# Side-chain swaps in a minibinder against an Initiator Rep protein domain-containing protein

Target, Initiator Rep protein domain-containing protein (possibly a single domain): MLQSPSSKLYQPKILQLHIINNAVYINNVKVVSEHSRMRLKIFHILLDQFLQDFKNGLPPEKYKFFDINQLAELLGIDSTTQNLEQKVRRPLNKMQQTIRESLSNELGIECNDVIESIGWPGYTGRDYGYRLNPFILSLSVAKPECTPCLSI

Starting binder: NNLSAAKKQAAEFKKQFKKLTEKEAKLAEKYMKLNEKLREAIRKGGKGSPEAKKLKKEIDKLEKEMLKNLMKYWELLARFMAFKKSVKEAKKQ

Here is the predicted structure of the unmutated complex.
């Protein structure tokens, strides 16, 4: 998803993300169940990177995307013997769909890019990288530990 | 003397970050309360009910305030990162 350089014309959604009892909530709607083990593992990999990029003070356009091979490595999935489309991409796509449907049904929020993906120009629709979308997800920055650290 | 000036500028950045993060916390609390009211209204009367439409308008207005505050945060972050870079460059000399 491309974001316009002129943010004055963009009407973004500012969604609040938090984890309660191992389930993922957005605007208090449960979007990833605590029983969805693979989806949760993938979500936490994305979340850990998002928080690291936030704490490191990266501008939002610089937040890291993961490709399927990088996710497989972090999940302990051997890409030489296992089908990454089935083990990684399918759970990702189902998670994207579940998030979109849950927000639409519960709050009337139409958003399909909470997990943002990018593709190569000319590809047949396969996405290359995935990240939590820093332009629409707002974590509470009220806690002092979320303020960038200045070391002199 | 340069270190003392840098420390004063760092303290000013910290003060400004604190102001923005406190405002974000207040906006987020109000936002979450409105979202709960919207969820209830949708459950009772559907997405198209008069109450759900009213709450969506209130949420839209609040989201604009939250975005404005977030944009200020990112502008401040950019200035802070430039400041950190200038301090690192001065230390090399």

The structures and binding effects described here were computed, not measured.

## Contacts around target Ile14, Val141 and Pro60

The first design put serine in place of Glu63 and alanine in place of Lys64 in the binder's second helix. Glu63 had grazed target Pro12, Lys13 and Ile14, while Lys64 had no lasting partner. The result was a predicted loss against the starting binder, which remained the reference. Ser63 and Ala64 behaved much as their predecessors had, so local contacts offered no explanation, although binder Glu24 lost its hydrogen bond to target Ser138.

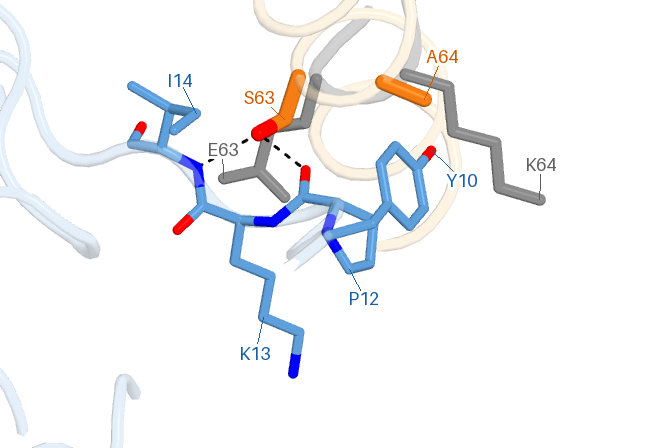
Serine in place of Glu63 and alanine in place of Lys64, with target Tyr10, Pro12, Lys13 and Ile14; old side chains are gray, new ones orange and target residues blue. In every panel, a dashed line is a polar contact in that particular model; the text counts only contacts that most of the models share.

Next came valine in place of Ala6, tyrosine in place of Glu24 and methionine in place of Glu63. Binder Ala6 had brushed target Ile152, and Glu24 had bonded to target Ser138 and rested against Val141. This design was expected to be a much weaker binder and was dropped. It could not be placed reliably on the target; losing the polar contact at position 24 was one possible cause.

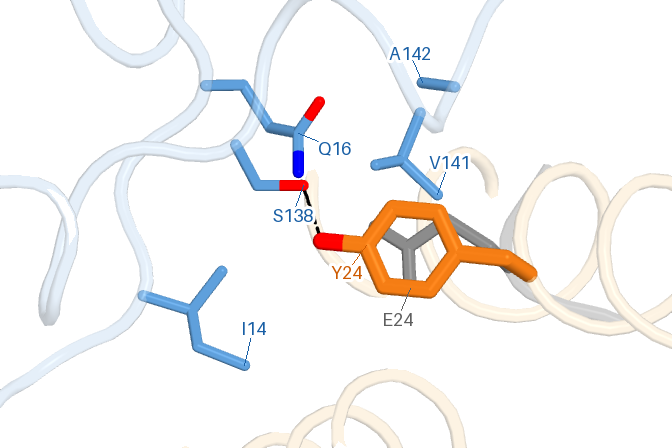
Tyrosine in place of Glu24, with target Ile14, Gln16, Ser138, Val141 and Ala142.

Valine in place of Ala10 was paired with tyrosine in place of Trp74, changing residues that lay against target Ile152 and Pro60, respectively. The pair was predicted to be harmless but no better, and the reference stood. Val10 retained Ile152 and Tyr74 met target Phe54 instead, perhaps trading one nonpolar contact for another.

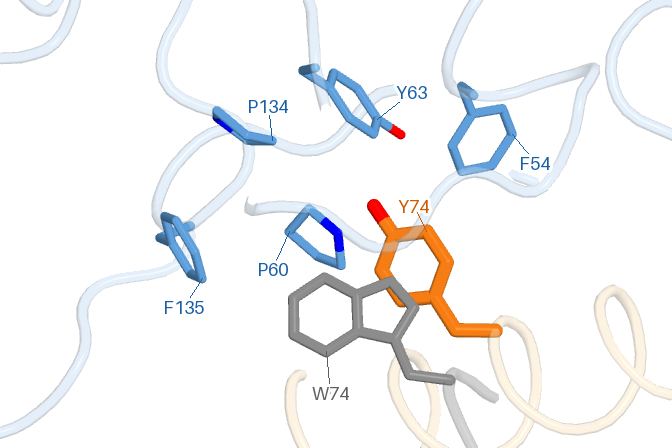
Tyrosine in place of Trp74, with target Phe54, Pro60, Tyr63, Pro134 and Phe135.

## Nonpolar side chains on both binder helices

Another design carried phenylalanine in place of Met32 and glutamate in place of Leu77. Met32 had packed against target Gln16, Asn27 and Asn28, and Leu77 against target Gly57 and Pro148. A large predicted loss ruled it out, and no dependable binding arrangement emerged. The rigid ring may have fitted poorly, or the charge may have been costly beside glycine and proline.

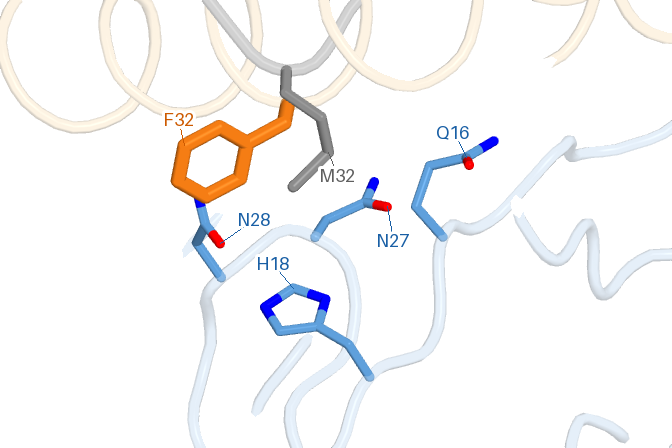
Phenylalanine in place of Met32, overlaid on the earlier pose, with target Gln16, His18, Asn27 and Asn28.

Phenylalanine in place of both Ala6 and Thr21 was then combined with leucine in place of Met32. Of these, Thr21 had leaned on target Val141. The design was expected to be a stronger binder and became the reference. Phe21 reached target Phe54, Leu139 and Thr147, whereas Phe6 only skimmed Ile152 and Leu32 kept Gln16 and Asn27. Binder Leu70 and Tyr73 also gained target Leu139. A fuller hydrophobic cluster was the likeliest reason, though no swap was tested alone.

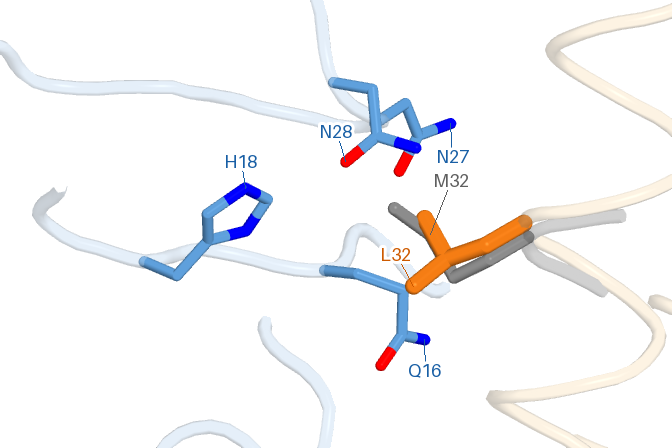
Leucine in place of Met32, with target Gln16, His18, Asn27 and Asn28.

The following design had valine in place of Ile42, which had contacted target Leu107, and asparagine in place of Leu77, which had contacted target Gly57. Together they were predicted to be very harmful and were discarded. Val42 shifted to target Glu106, Asn77 bonded to the Gly57 backbone, and binder Phe21 lost target Leu139. One hydrogen bond may not have repaid the cost of partly burying an amide.

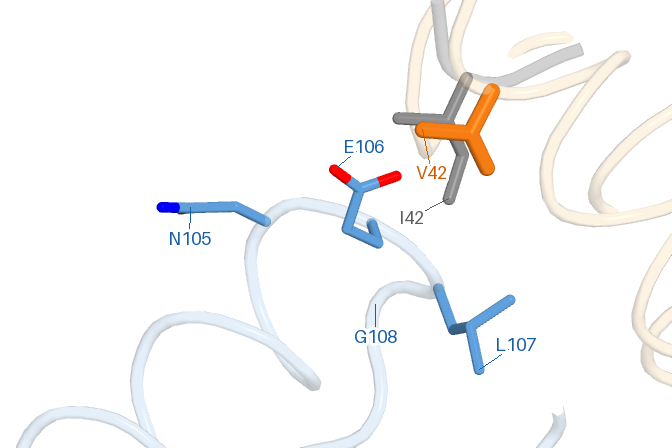
Valine in place of Ile42, with target Asn105, Glu106, Leu107 and Gly108.

Phenylalanine was tried in place of both Leu32 and Leu70, which had touched the target's Gln16–Asn27 patch and Leu139, respectively. The predicted loss was large, leaving the reference unchanged. The binder adopted another pose, with Phe70 against target Leu47, Leu51, Leu139 and Ser140 and Phe32 without a persistent partner. The original arrangement may have lacked room for one or both rings.

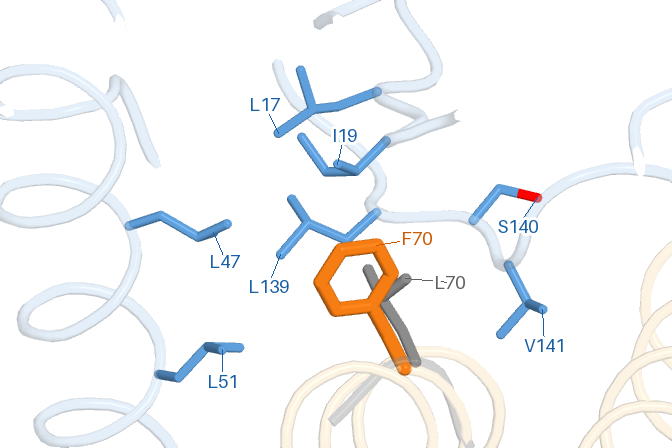
Phenylalanine in place of Leu70, with the old binder overlaid on the new pose and target Leu17, Ile19, Leu47, Leu51, Leu139, Ser140 and Val141.

## The target's Gln16 and Asn27 patch

Glutamate was introduced in place of both Ala28 and Met66. Binder Ala28 had lightly touched target Gln16 and Ser140, and Met66 had covered target Ile14. A much weaker binder was expected, and neither swap was kept. Glu28 formed a hydrogen bond to target His18 and Glu66 one to Gln16, but these probably did not offset stripping water from the carboxylates, one still pressed against Ile14.

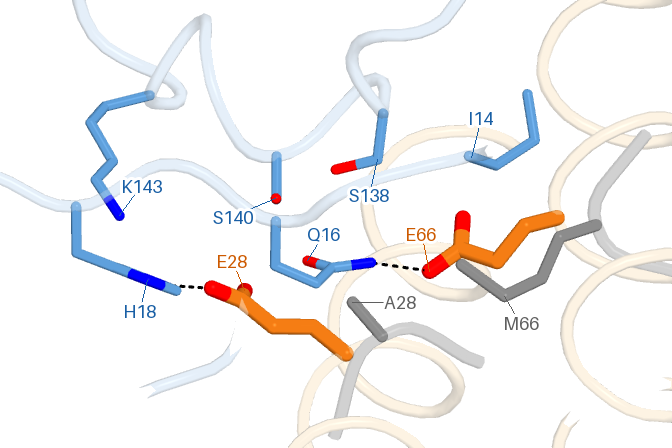
Glutamate in place of Ala28 and Met66, with target Ile14, Gln16, His18, Ser138, Ser140 and Lys143.

The next design had glutamine in place of Tyr31, asparagine in place of Glu36 and leucine in place of Arg39. Tyr31 had bonded to target Asn27 and Glu36 to Asn28, while Arg39 had bonded to the Asn28 backbone and formed a salt bridge with target Glu106. The set was rejected as a large predicted loss. Gln31 bonded to target Gln16 and the Ile14 backbone, and Asn36 kept Asn28, but Leu39 offered only packing. Losing arginine's polar links was a plausible cause.

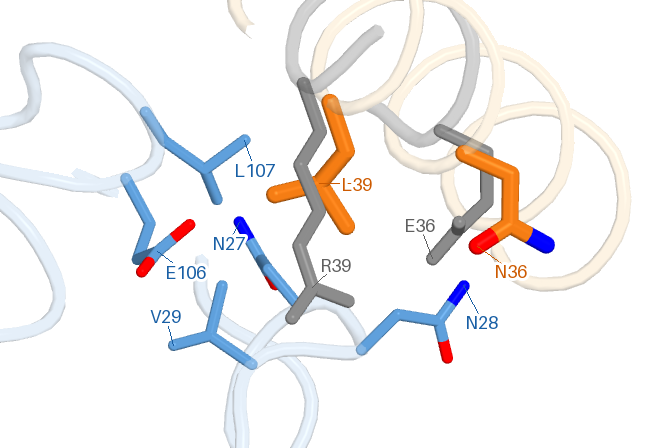
Leucine in place of Arg39 and asparagine in place of Glu36, with target Asn27, Asn28, Val29, Glu106 and Leu107.

Phenylalanine in place of Glu24 accompanied arginine in place of Tyr31, changing the partners of target Ser138 and of Gln16 and Asn27. These swaps were predicted to be very harmful and were set aside. No credible pose was found, as with Tyr24, suggesting that position 24 disfavored rings, although Arg31 could have contributed.

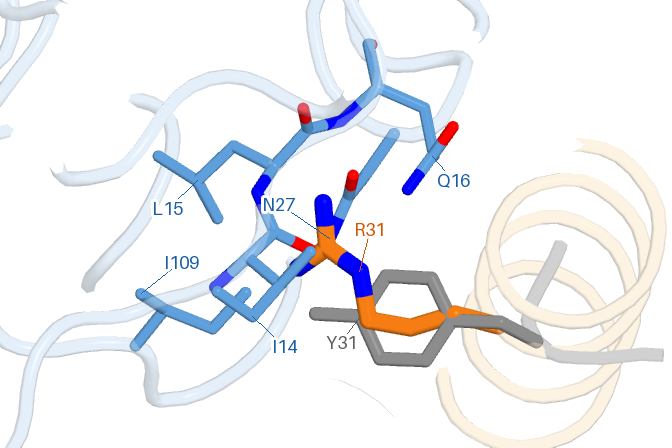
Arginine in place of Tyr31, overlaid on the earlier pose, with target Ile14, Leu15, Gln16, Asn27 and Ile109.

Histidine in place of Tyr31 came with lysine in place of Glu65. Tyr31 had lain against target Gln16 and Asn27, while Glu65 had no regular target contact. A predicted gain made this the reference. His31 and the backbone of binder Ala28 bonded to target Gln16, binder Glu24 exchanged Ser138 for the backbones of target Leu139 and Ser140, and Lys65 stayed unengaged. The smaller ring may have let the helix settle differently. Gln31 had also bonded to Gln16, so that bond alone did not guarantee a gain.

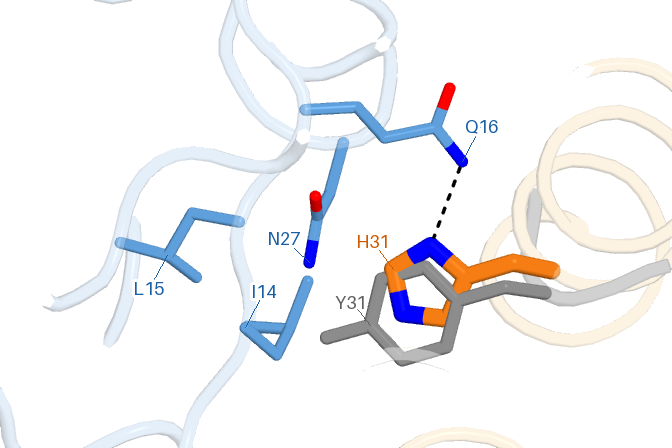
Histidine in place of Tyr31, with target Ile14, Leu15, Gln16 and Asn27.

## Target Leu107 and the surface from Phe54 to Pro148

Methionine in place of Leu38, valine in place of Ile42 and histidine in place of Trp74 were tested together. The first two positions had packed against target Leu107, and Trp74 against target Pro59, Pro60 and Tyr63. The swaps were predicted to be roughly neutral and were not adopted. Met38 and Val42 retained Leu107, and His74 retained Pro60. This tolerance of Val42 pointed toward Asn77 as the earlier liability, though the backgrounds differed.

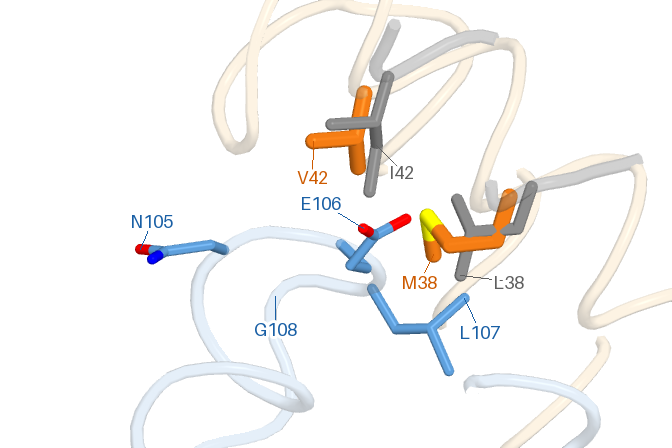
Valine in place of Ile42 and methionine in place of Leu38, with target Asn105, Glu106, Leu107 and Gly108.

Valine in place of Ala10 returned, now with alanine in place of Leu77. Ala10 had contacted target Ile152, and Leu77 target Gly57 and Pro148. The pair was predicted to be helpful and became the reference. Both new residues made only glancing contact, but binder Lys14 gained target Cys149, and binder Phe17 moved from target Leu150 to Thr147 and Pro148. Alanine may have made room for this stretch without adding the polarity of Glu77 or Asn77; Val10's share remained unresolved.

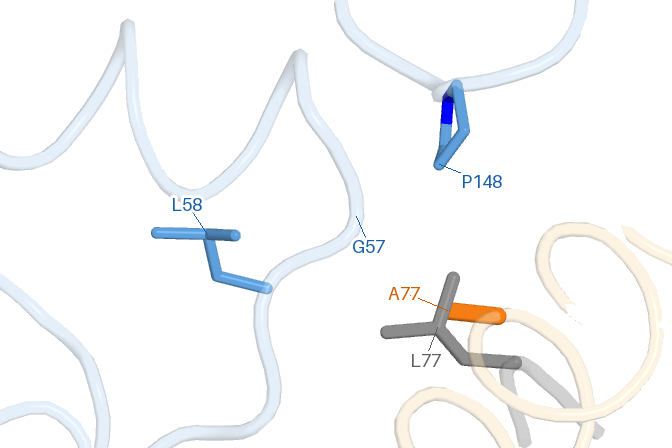
Alanine in place of Leu77, with target Gly57, Leu58 and Pro148.

Leucine in place of Phe17, alanine in place of Phe21 and aspartate in place of Glu24 shortened three neighboring side chains. Phe17 had covered target Thr147 to Cys149, Phe21 had spanned target Phe54, Leu139, Lys143, Pro144 and Thr147, and Glu24 had bonded to the Ser140 backbone. The design was expected to be a far weaker binder and was abandoned. Leu17 met target Ile152, while Ala21 and Asp24 scarcely reached the target, consistent with lost packing and reach.

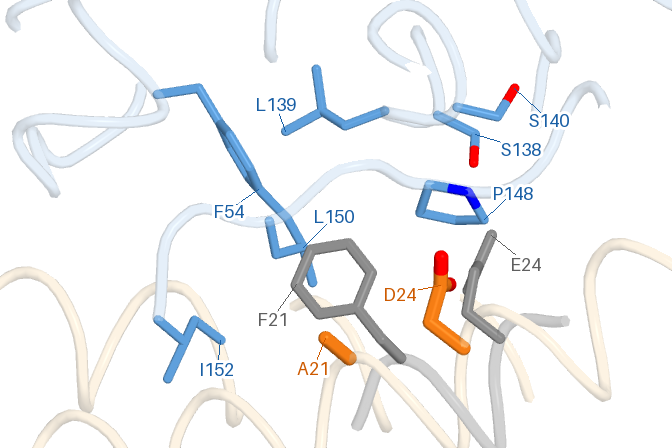
Alanine in place of Phe21 and aspartate in place of Glu24, with target Phe54, Ser138, Leu139, Ser140, Pro148, Leu150 and Ile152.

Lysine in place of both Phe21 and Arg39 was combined with glutamine in place of Leu70. Phe21 and Leu70 had shared target Leu139, and Arg39 had engaged target Asn28 and Glu106. The reference stood after a large predicted loss. Lys21 merely grazed target Pro144, Gln70 bonded to the target's Leu137 backbone, and Lys39 kept only Leu107. The hydrophobic cluster apparently came apart, and positive charge alone did not preserve the salt bridge.

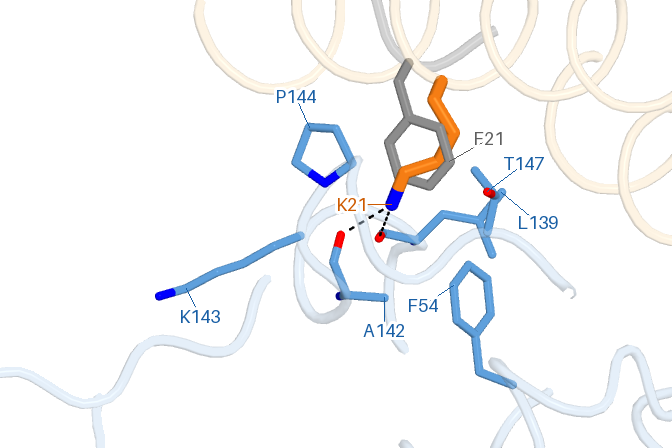
Lysine in place of Phe21, with target Phe54, Leu139, Ala142, Lys143, Pro144 and Thr147.

## The complete interface

The best design carried Phe6, Val10, Phe21, His31, Leu32, Lys65 and Ala77. It had a confidently modelled interface and was expected to be a much stronger binder than the starting sequence.

Final binder: NNLSAFKKQVAEFKKQFKKLFEKEAKLAEKHLKLNEKLREAIRKGGKGSPEAKKLKKEIDKLEKKMLKNLMKYWELAARFMAFKKSVKEAKKQ

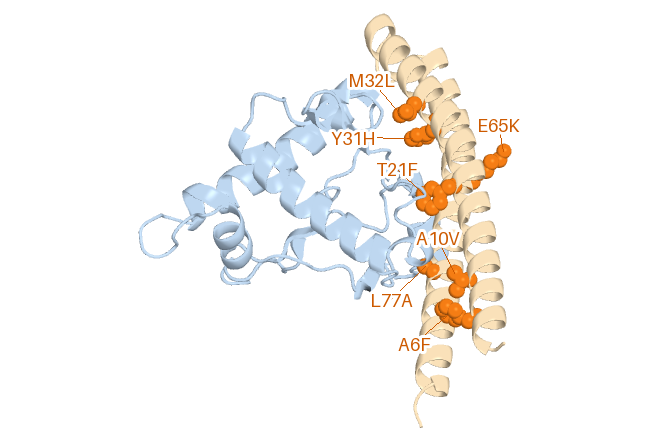
The final complex, with the target pale blue, the binder pale orange and side chains that differ from the start as orange spheres.

Although swaps were always tested in groups, the predictions favored a hydrophobic cluster of binder Phe21, Leu70 and Tyr73 around target Leu139, with binder Phe17 against target Thr147 to Cys149 and a small nonpolar residue at 77. They also favored polar side chains of suitable reach: binder Glu24 for the target's Ser140 backbone, His31 for Gln16, Asn35 for Asn27, and Arg39 for Asn28 and Glu106. Binder positions 38 and 42 accepted more than one nonpolar side chain against target Leu107, and position 74 accepted several rings.

The predictions disfavored designs with phenylalanine at binder position 32 or 70, rings or aspartate at 24, glutamates at 28 and 66, polar residues at 70 or 77, or replacements for Phe21 or Arg39. New hydrogen bonds did not rescue designs that put polar groups where nonpolar side chains had packed.